The starting design is a 123-residue nanobody set against a response regulatory domain-containing protein from Bacteroidota.

Target sequence: METIIVQDKDESILDVLTLALEQEGFEVISVNTCDEKKILELIDKQRPHAVMLDIRLSDQDCIEVCKMIKLKYPHLPVIALSCNSNVHEQYHEDGFDGYIQKPFDLDLLYKVIRKHISK

Starting nanobody: EVQLVESGGGVVQPGGSLRLSCAASGFTISDYILFWYRQAAGIERELIASILPSGKTLYVDSVKGRFTISRDNSENTMYLQMNSLRAEDTGLYYCAALNLYSDDGSSESELYWGQGTLVTVSS

A model of the two together, with the target as the first chain:
């Protein structure tokens, strides 16, 4: 059973993602802040198979958290979740392994996650 | 002005049914993630059902198989059909709508709430 950490400041989005991912057979750990210390502690204790981080154009905290995750856990997939239409162009420069644009198609969401976990 | 107005709450016996409505004005519901939340006395508001712009539906386990979320885009209204009601379903039911689109990535989602409609399940 694969475990995913999901971070988003919007509790309604966390609610939807948790329901959707649990129905697909994942265990979900939700976090409503992009706090480096908290997220790295969760990764160390829970050993998730992937991390999803909500990013905004000017949200450097989550981009820096992604870079720190990749430094400490280079094989752990980190997927960007964004409303920004440019995320398909920017996610790689920010250090993410993949991306999901909001609002998300659930079938696409599952496909992106499974692609990165299986690699 | 953006508004969500719930209706259809009331008193019903265990095993009964109710249909809640959430009429939206000031925006087009088909572009939004739509939610029903429930709040029992002394407890935090909890998500119970959601319908995505694609039409896909999601339910928490406690209501799955008993509740059905739907929308009618021509009436700009969301519904919650509640069957096989139980005492623990008693509470205030809120609809909510969330717009996620941002052209430049700096805009934040906007979450709109109704005022709630009371459902009481008692003999």
């Amino acid at each position: 059973m694969e475990t995913i950490i999901v971070q988003d400041k919007d509790e309604s989005i966390l609610d939807v993602l948790t329901l959707a991912l649990e129905q697909e057979g994942f265990e979900v750990i939700s976090v409503n802040t992009c706090d480096e210390k908290k997220i790295l502690e969760l990764i160390d204790k829970q050993r998730p198979h992937a991390v999803m981080l909500d990013i905004r154009l000017s949200d450097q905290d989550c981009i820096e958290v992604c870079k720190m995750i990749k430094l400490k856990y280079p094989h752990l997939p980190v997927i960007a979740l964004s409303c920004n239409s440019n995320v398909h162009e920017q996610y790689h420069e920010d250090g993410f392994d993949g991306y999901i644009q909001k609002p998300f198609d659930l079938d696409l969401l599952y496909k992106v996650i499974r692609k990165h976990i299986s690699k | 002005e953006v508004q969500l107005v719930e209706s259809g709450g009331g008193v019903v016996q265990p095993g009964g049914s109710l249909r809640l409505s959430c009429a939206a004005s000031g925006f087009t519901i088909s572009d939004y993630i739509l939610f029903w939340y429930r709040q029992a006395a002394g407890i935090e508001r909890e998500l119970i059902a959601s319908i995505l712009p694609s039409g896909k539906t999601l339910y928490v386990d406690s209501v799955k198989g008993r509740f059905t979320i739907s929308r009618d885009n021509s009436e700009n209204t969301m519904y919650l059909q509640m069957n096989s009601l139980r005492a623990e379903d008693t509470g205030l039911y809120y609809c909510a709508a969330l717009n996620l689109y941002s052209d430049d990535g700096s805009s934040e989602s906007e979450l709109y709430w109704g005022q709630g409609t009371l459902v009481t399940v008692s003999s």

Numbering runs sequentially along each chain, without an antibody scheme. All structures and rankings here come from computational prediction, not from measurements of affinity.

The nanobody's Phe35 lies against target Ser12 and Val16, while framework Tyr37 hydrogen-bonds to target Ser12 and Asp15. In CDR2, Leu58 rests on a helical, hydrophobic patch formed by target Leu19, Ala20 and Leu106. CDR3 places Leu98 and Leu100 against target Ile13, and its Glu108 forms a salt bridge with target Arg56. Each candidate is made from the best design so far, called the template.

## Candidate 1: S50L

S50L strengthens the modelled interaction and becomes the template. Ser50 in CDR2 only grazes target Val16, whereas leucine packs against it, and binder Glu108 gains a salt bridge to target Lys9. The larger, nonpolar side chain probably helps by covering hydrophobic surface that serine leaves open.

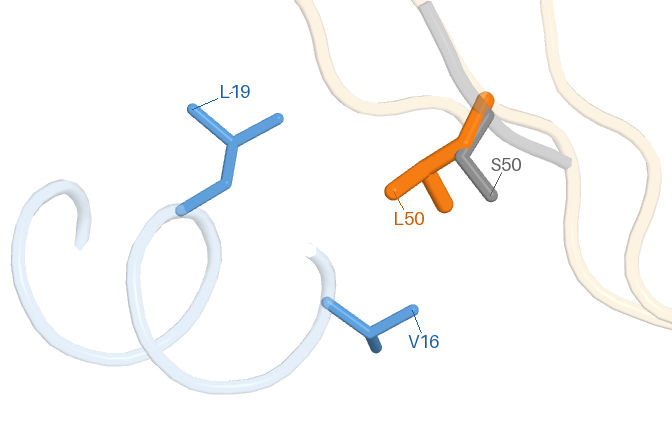
S50L beside target Val16 and Leu19, with the old side chain in gray, the new one in orange and target residues in blue. In every panel, a dashed line is a polar contact in that particular model; the text counts only contacts that most of the models share.

## Candidate 2: L98K

With L98K, the ranking is essentially unchanged, and the template keeps leucine. Lysine preserves the contact with target Ile13, reaches Ser12 and forms a salt bridge with Asp10, while binder Leu58 picks up target Gln23. However, binder Leu100, Glu108 and Ser109 lose their respective links to target Ile13, Lys9 and Asp10. The gains and losses appear to cancel.

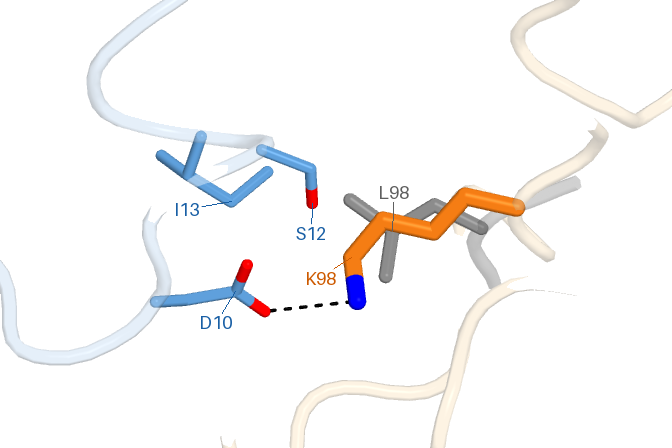
L98K with target Asp10, Ser12 and Ile13.

## Candidate 3: L98Y

L98Y ranks far worse than the template. Leu98 sits against target Ile13, but the tyrosine variant cannot be placed reliably, so its contacts are unknown. Since flexible lysine is tolerated here, the difficulty may be the ring's rigid bulk.

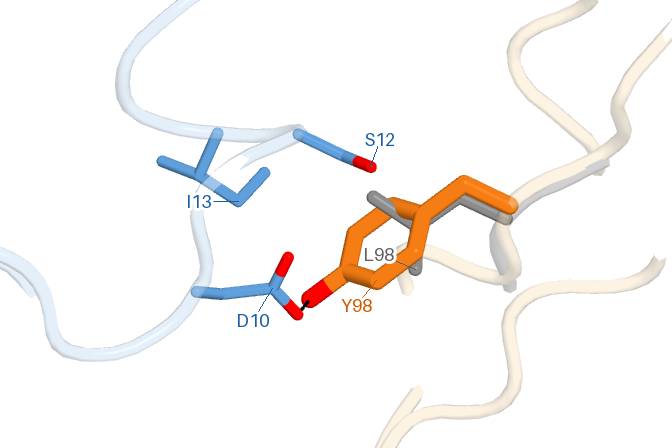
L98Y near target Asp10, Ser12 and Ile13.

## Candidate 4: L58D+Y101R

The modelled interaction gets much weaker with L58D+Y101R. In the template, Leu58 covers target Leu19, Ala20 and Leu106, while Tyr101 in CDR3 only brushes target Gln101. The variant yields no dependable complex. A carboxylate on the hydrophobic patch is a plausible cause, although this pair cannot separate the two effects.

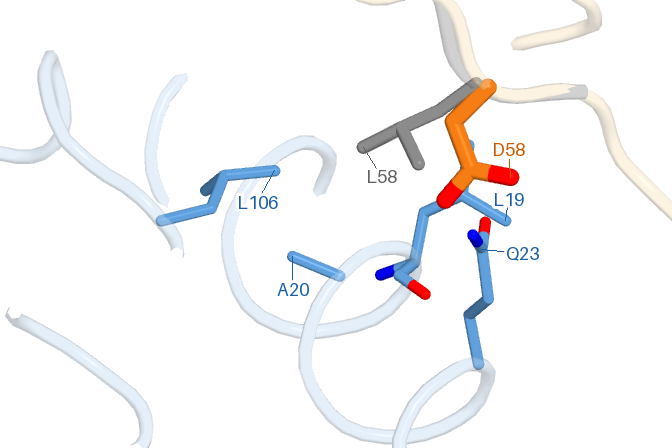
L58D laid onto the template's pose, with target Leu19, Ala20, Gln23 and Leu106.

## Candidate 5: L52Y+E108Q

L52Y+E108Q ranks far worse, and its position on the target is uncertain. Tyrosine enlarges a CDR2 residue that touches target Leu106, and glutamine removes the charge that pairs with target Lys9 and Arg56. Crowding, lost salt bridges or both could be responsible.

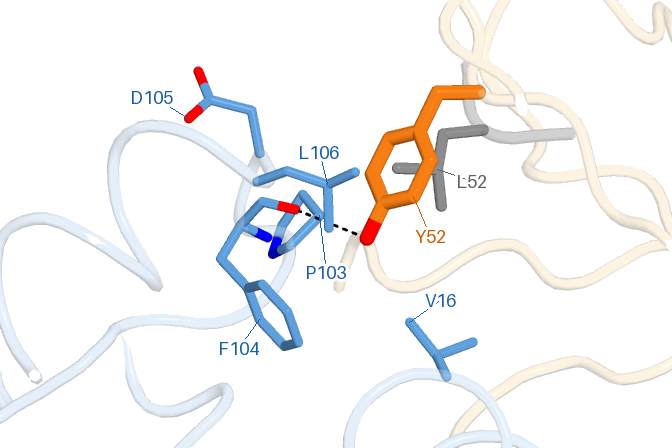
L52Y among target Val16, Pro103, Phe104, Asp105 and Leu106.

## Candidate 6: L58Y

L58Y greatly weakens the modelled interaction. Leucine's fit against target Leu19, Ala20 and Leu106 gives way to a complex too uncertain to interpret. The patch may suit a compact, branched side chain better than a long ring with a polar tip.

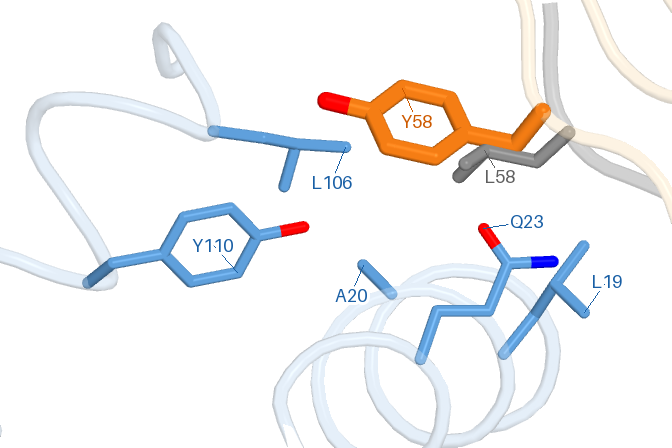
L58Y with target Leu19, Ala20, Gln23, Leu106 and Tyr110.

## Candidate 7: L58W+L98P

The pair L58W+L98P ranks far worse, with no trustworthy placement. It replaces both the leucine on the target's Leu19 patch and a leucine on target Ile13. Tryptophan may be too large and proline may distort CDR3, but neither is tested alone.

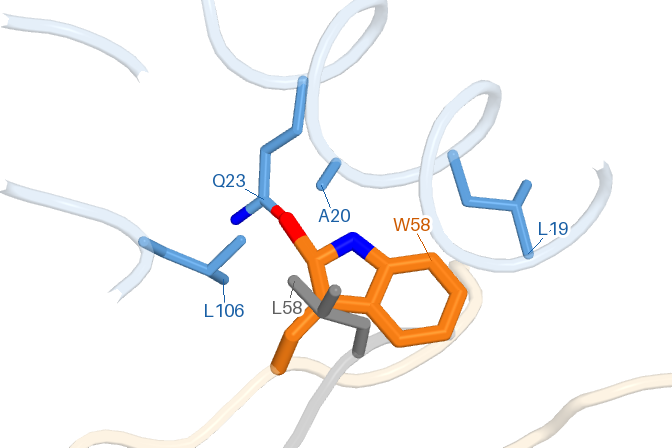
L58W beside target Leu19, Ala20, Gln23 and Leu106.

## Candidate 8: L98M

L98M makes the modelled interaction weaker. Methionine keeps leucine's contact with target Ile13 and adds Ser12, but binder Phe35 and Leu111 lose that serine, and binder Leu47 loses target Asp15. Even a conservative substitution, it seems, can gain a contact at its neighbours' expense.

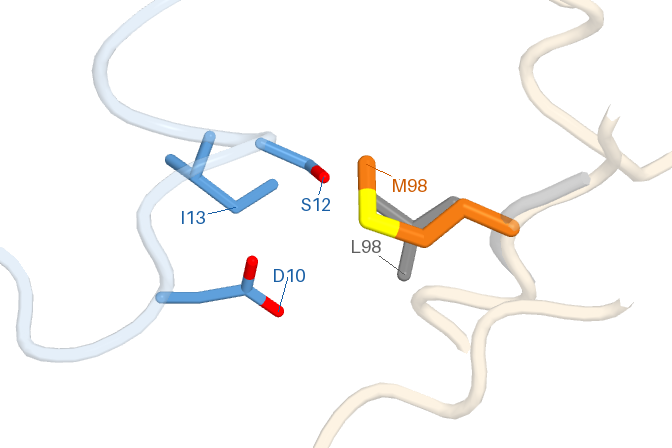
L98M alongside target Asp10, Ser12 and Ile13.

## Candidate 9: L100R

With L100R, the design ranks far worse. Leu100 nestles against target Ile13, Lys102 and Pro103, whereas the arginine variant has no reliable arrangement. A positive charge probably suits neither this largely nonpolar surface nor the nearby lysine. The template still carries only S50L.

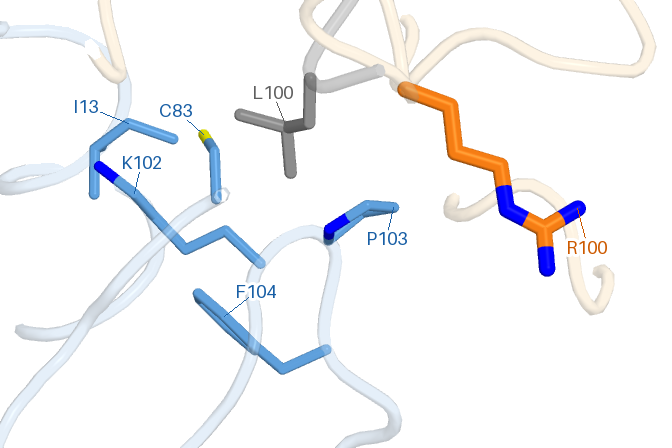
L100R with target Ile13, Cys83, Lys102, Pro103 and Phe104.

## Candidate 10: P53I+S107D

P53I+S107D ranks better, and both substitutions enter the template. In CDR2, Pro53 has no consistent partner, while isoleucine reaches target Pro103. In CDR3, Ser107 merely skims target Cys83. Asp107 instead lies along target Arg56 and Leu57, hydrogen-bonding through its backbone to the former and also bonding to the backbone of the latter. Binder Leu50 and Leu98 add contacts with target Leu19 and Ser12, respectively. The benefit could come from nonpolar packing, polar anchoring or both.

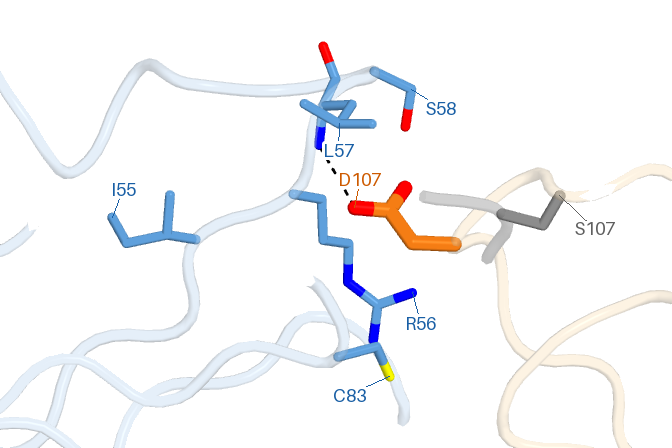
S107D beside target Ile55, Arg56, Leu57, Ser58 and Cys83.

## Candidate 11: K56S

The modelled interaction gets stronger with K56S, which is carried forward. Lys56 in CDR2 scarcely meets target Leu106, whereas serine settles against it and hydrogen-bonds to target Asp105. Binder Ser54 also meets Asp105, and binder Leu58 reaches target Gln23. The contacts just gained by Leu50 and Leu98 disappear, as does a backbone hydrogen bond from binder Tyr59 to target Gln23. A short hydroxyl side chain may let CDR2 fit closely enough to outweigh these losses.

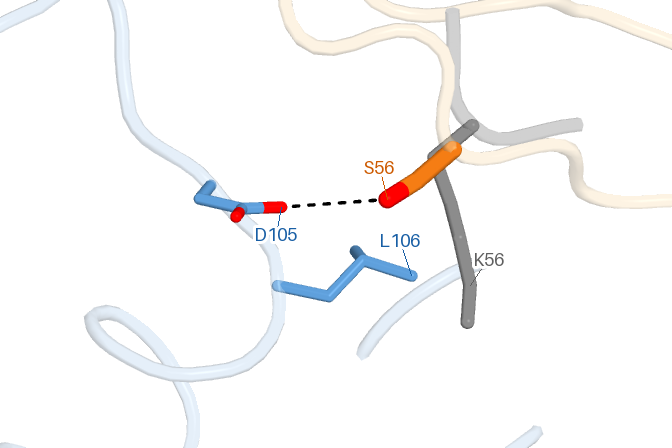
K56S with target Asp105 and Leu106.

## Candidate 12: I33L

I33L ranks worse and is set aside. Ile33 in CDR1 rests on target Val16, but leucine makes only a glancing contact with target Ile13. The two side chains are isomers, so the position of the branch likely matters here.

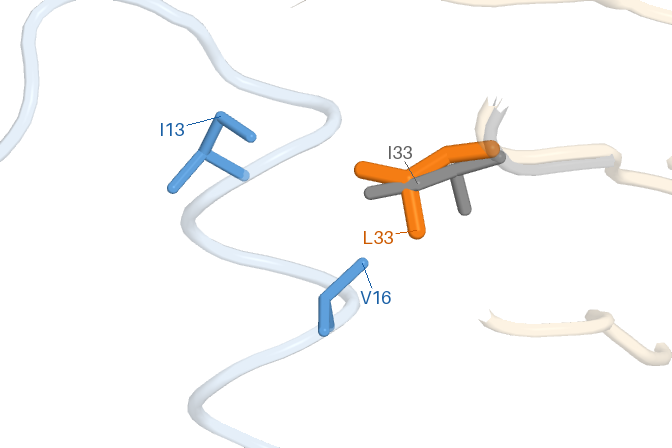
I33L near target Ile13 and Val16.

## Candidate 13: L58D

On its own, L58D leaves the modelled interaction far weaker. The template's leucine spans target Leu19, Ala20, Gln23 and Leu106, and with aspartate no credible complex emerges. This substitution is therefore damaging without Y101R, probably because it trades hydrophobic packing for a charge that is costly to bury.

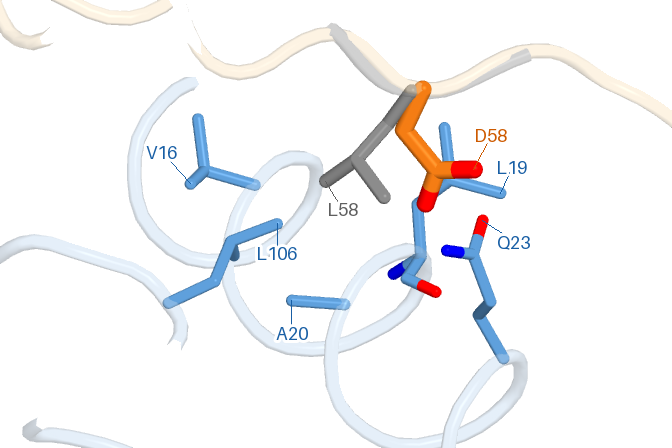
L58D superimposed on the template's pose, with target Val16, Leu19, Ala20, Gln23 and Leu106.

## Candidate 14: F35Y

F35Y ranks about level with the template and is not adopted. The ring still touches target Ser12 and Val16, and the new hydroxyl bonds to the Ser12 backbone. Binder Leu52 and Tyr101 also gain target Val16 and Pro103, respectively. These added contacts do not explain the unchanged ranking.

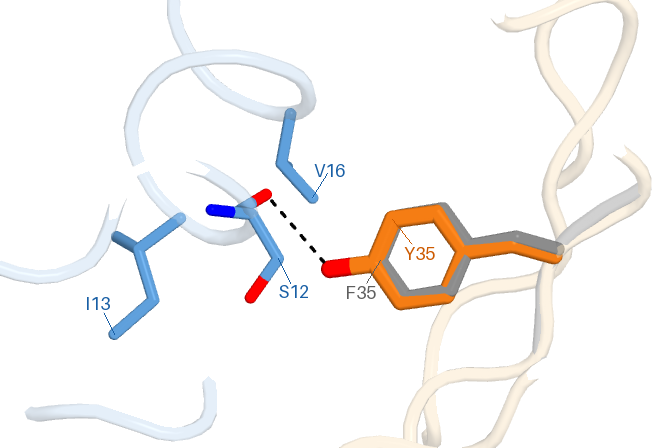
F35Y beside target Ser12, Ile13 and Val16.

## Candidate 15: F35Y+E108D

F35Y+E108D leaves the modelled interaction much the same, so the template stands. Tyr35 again bonds to the backbone of target Ser12, and binder Leu52 again meets target Val16. The shorter Asp108 keeps glutamate's salt bridge to target Lys9 and hydrogen bond to Ser58 but loses Arg56. Binder Ser109 now hydrogen-bonds to that arginine, which may compensate.

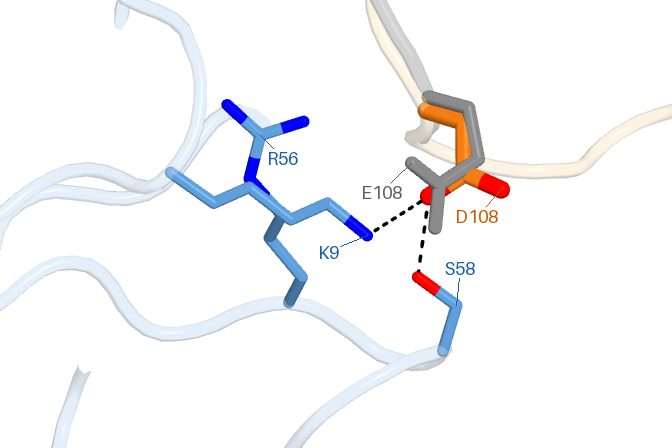
E108D with target Lys9, Arg56 and Ser58.

## The final design and the target's preferences

The best design is candidate 11, which carries S50L+P53I+K56S+S107D. It ranks far better than the start, and its interface is predicted with confidence.

Final nanobody: EVQLVESGGGVVQPGGSLRLSCAASGFTISDYILFWYRQAAGIERELIALILISGSTLYVDSVKGRFTISRDNSENTMYLQMNSLRAEDTGLYYCAALNLYSDDGSDESELYWGQGTLVTVSS

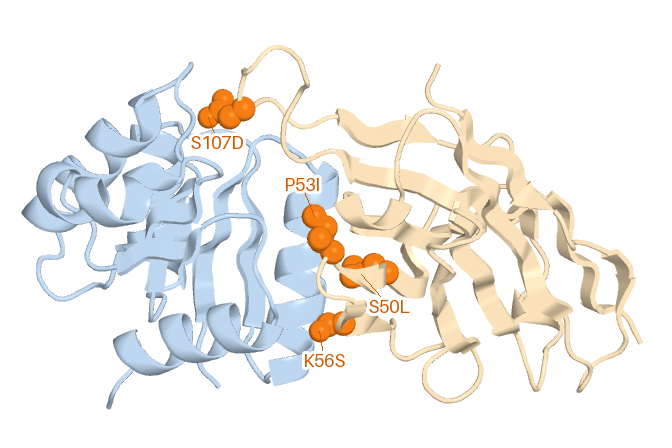
The final complex, with the target in pale blue, the binder in pale orange and side chains that differ from the start as orange spheres.

The predictions favor a binder with a closely fitted hydrophobic centre: Leu58 on target Leu19, Ala20 and Leu106; Ile33, Leu50 and either Phe35 or Tyr35 on target Val16; and Leu98 and Leu100 on target Ile13. Around it, they favor a small hydrogen-bonding residue at binder position 56, facing target Asp105, and accept either acidic residue at 108, facing target Lys9, though aspartate is seen only with F35Y. Binder Ile53 and Asp107 are supported as a pair, meeting the target loops at Pro103 and at Arg56 and Leu57.

The changes to avoid in the binder are aspartate at 58, arginine at 100, tyrosine at 58 or 98, and the combinations L52Y+E108Q and L58W+L98P. Even I33L and L98M rank worse, suggesting that this target needs side chains matched in shape as well as hydrophobicity.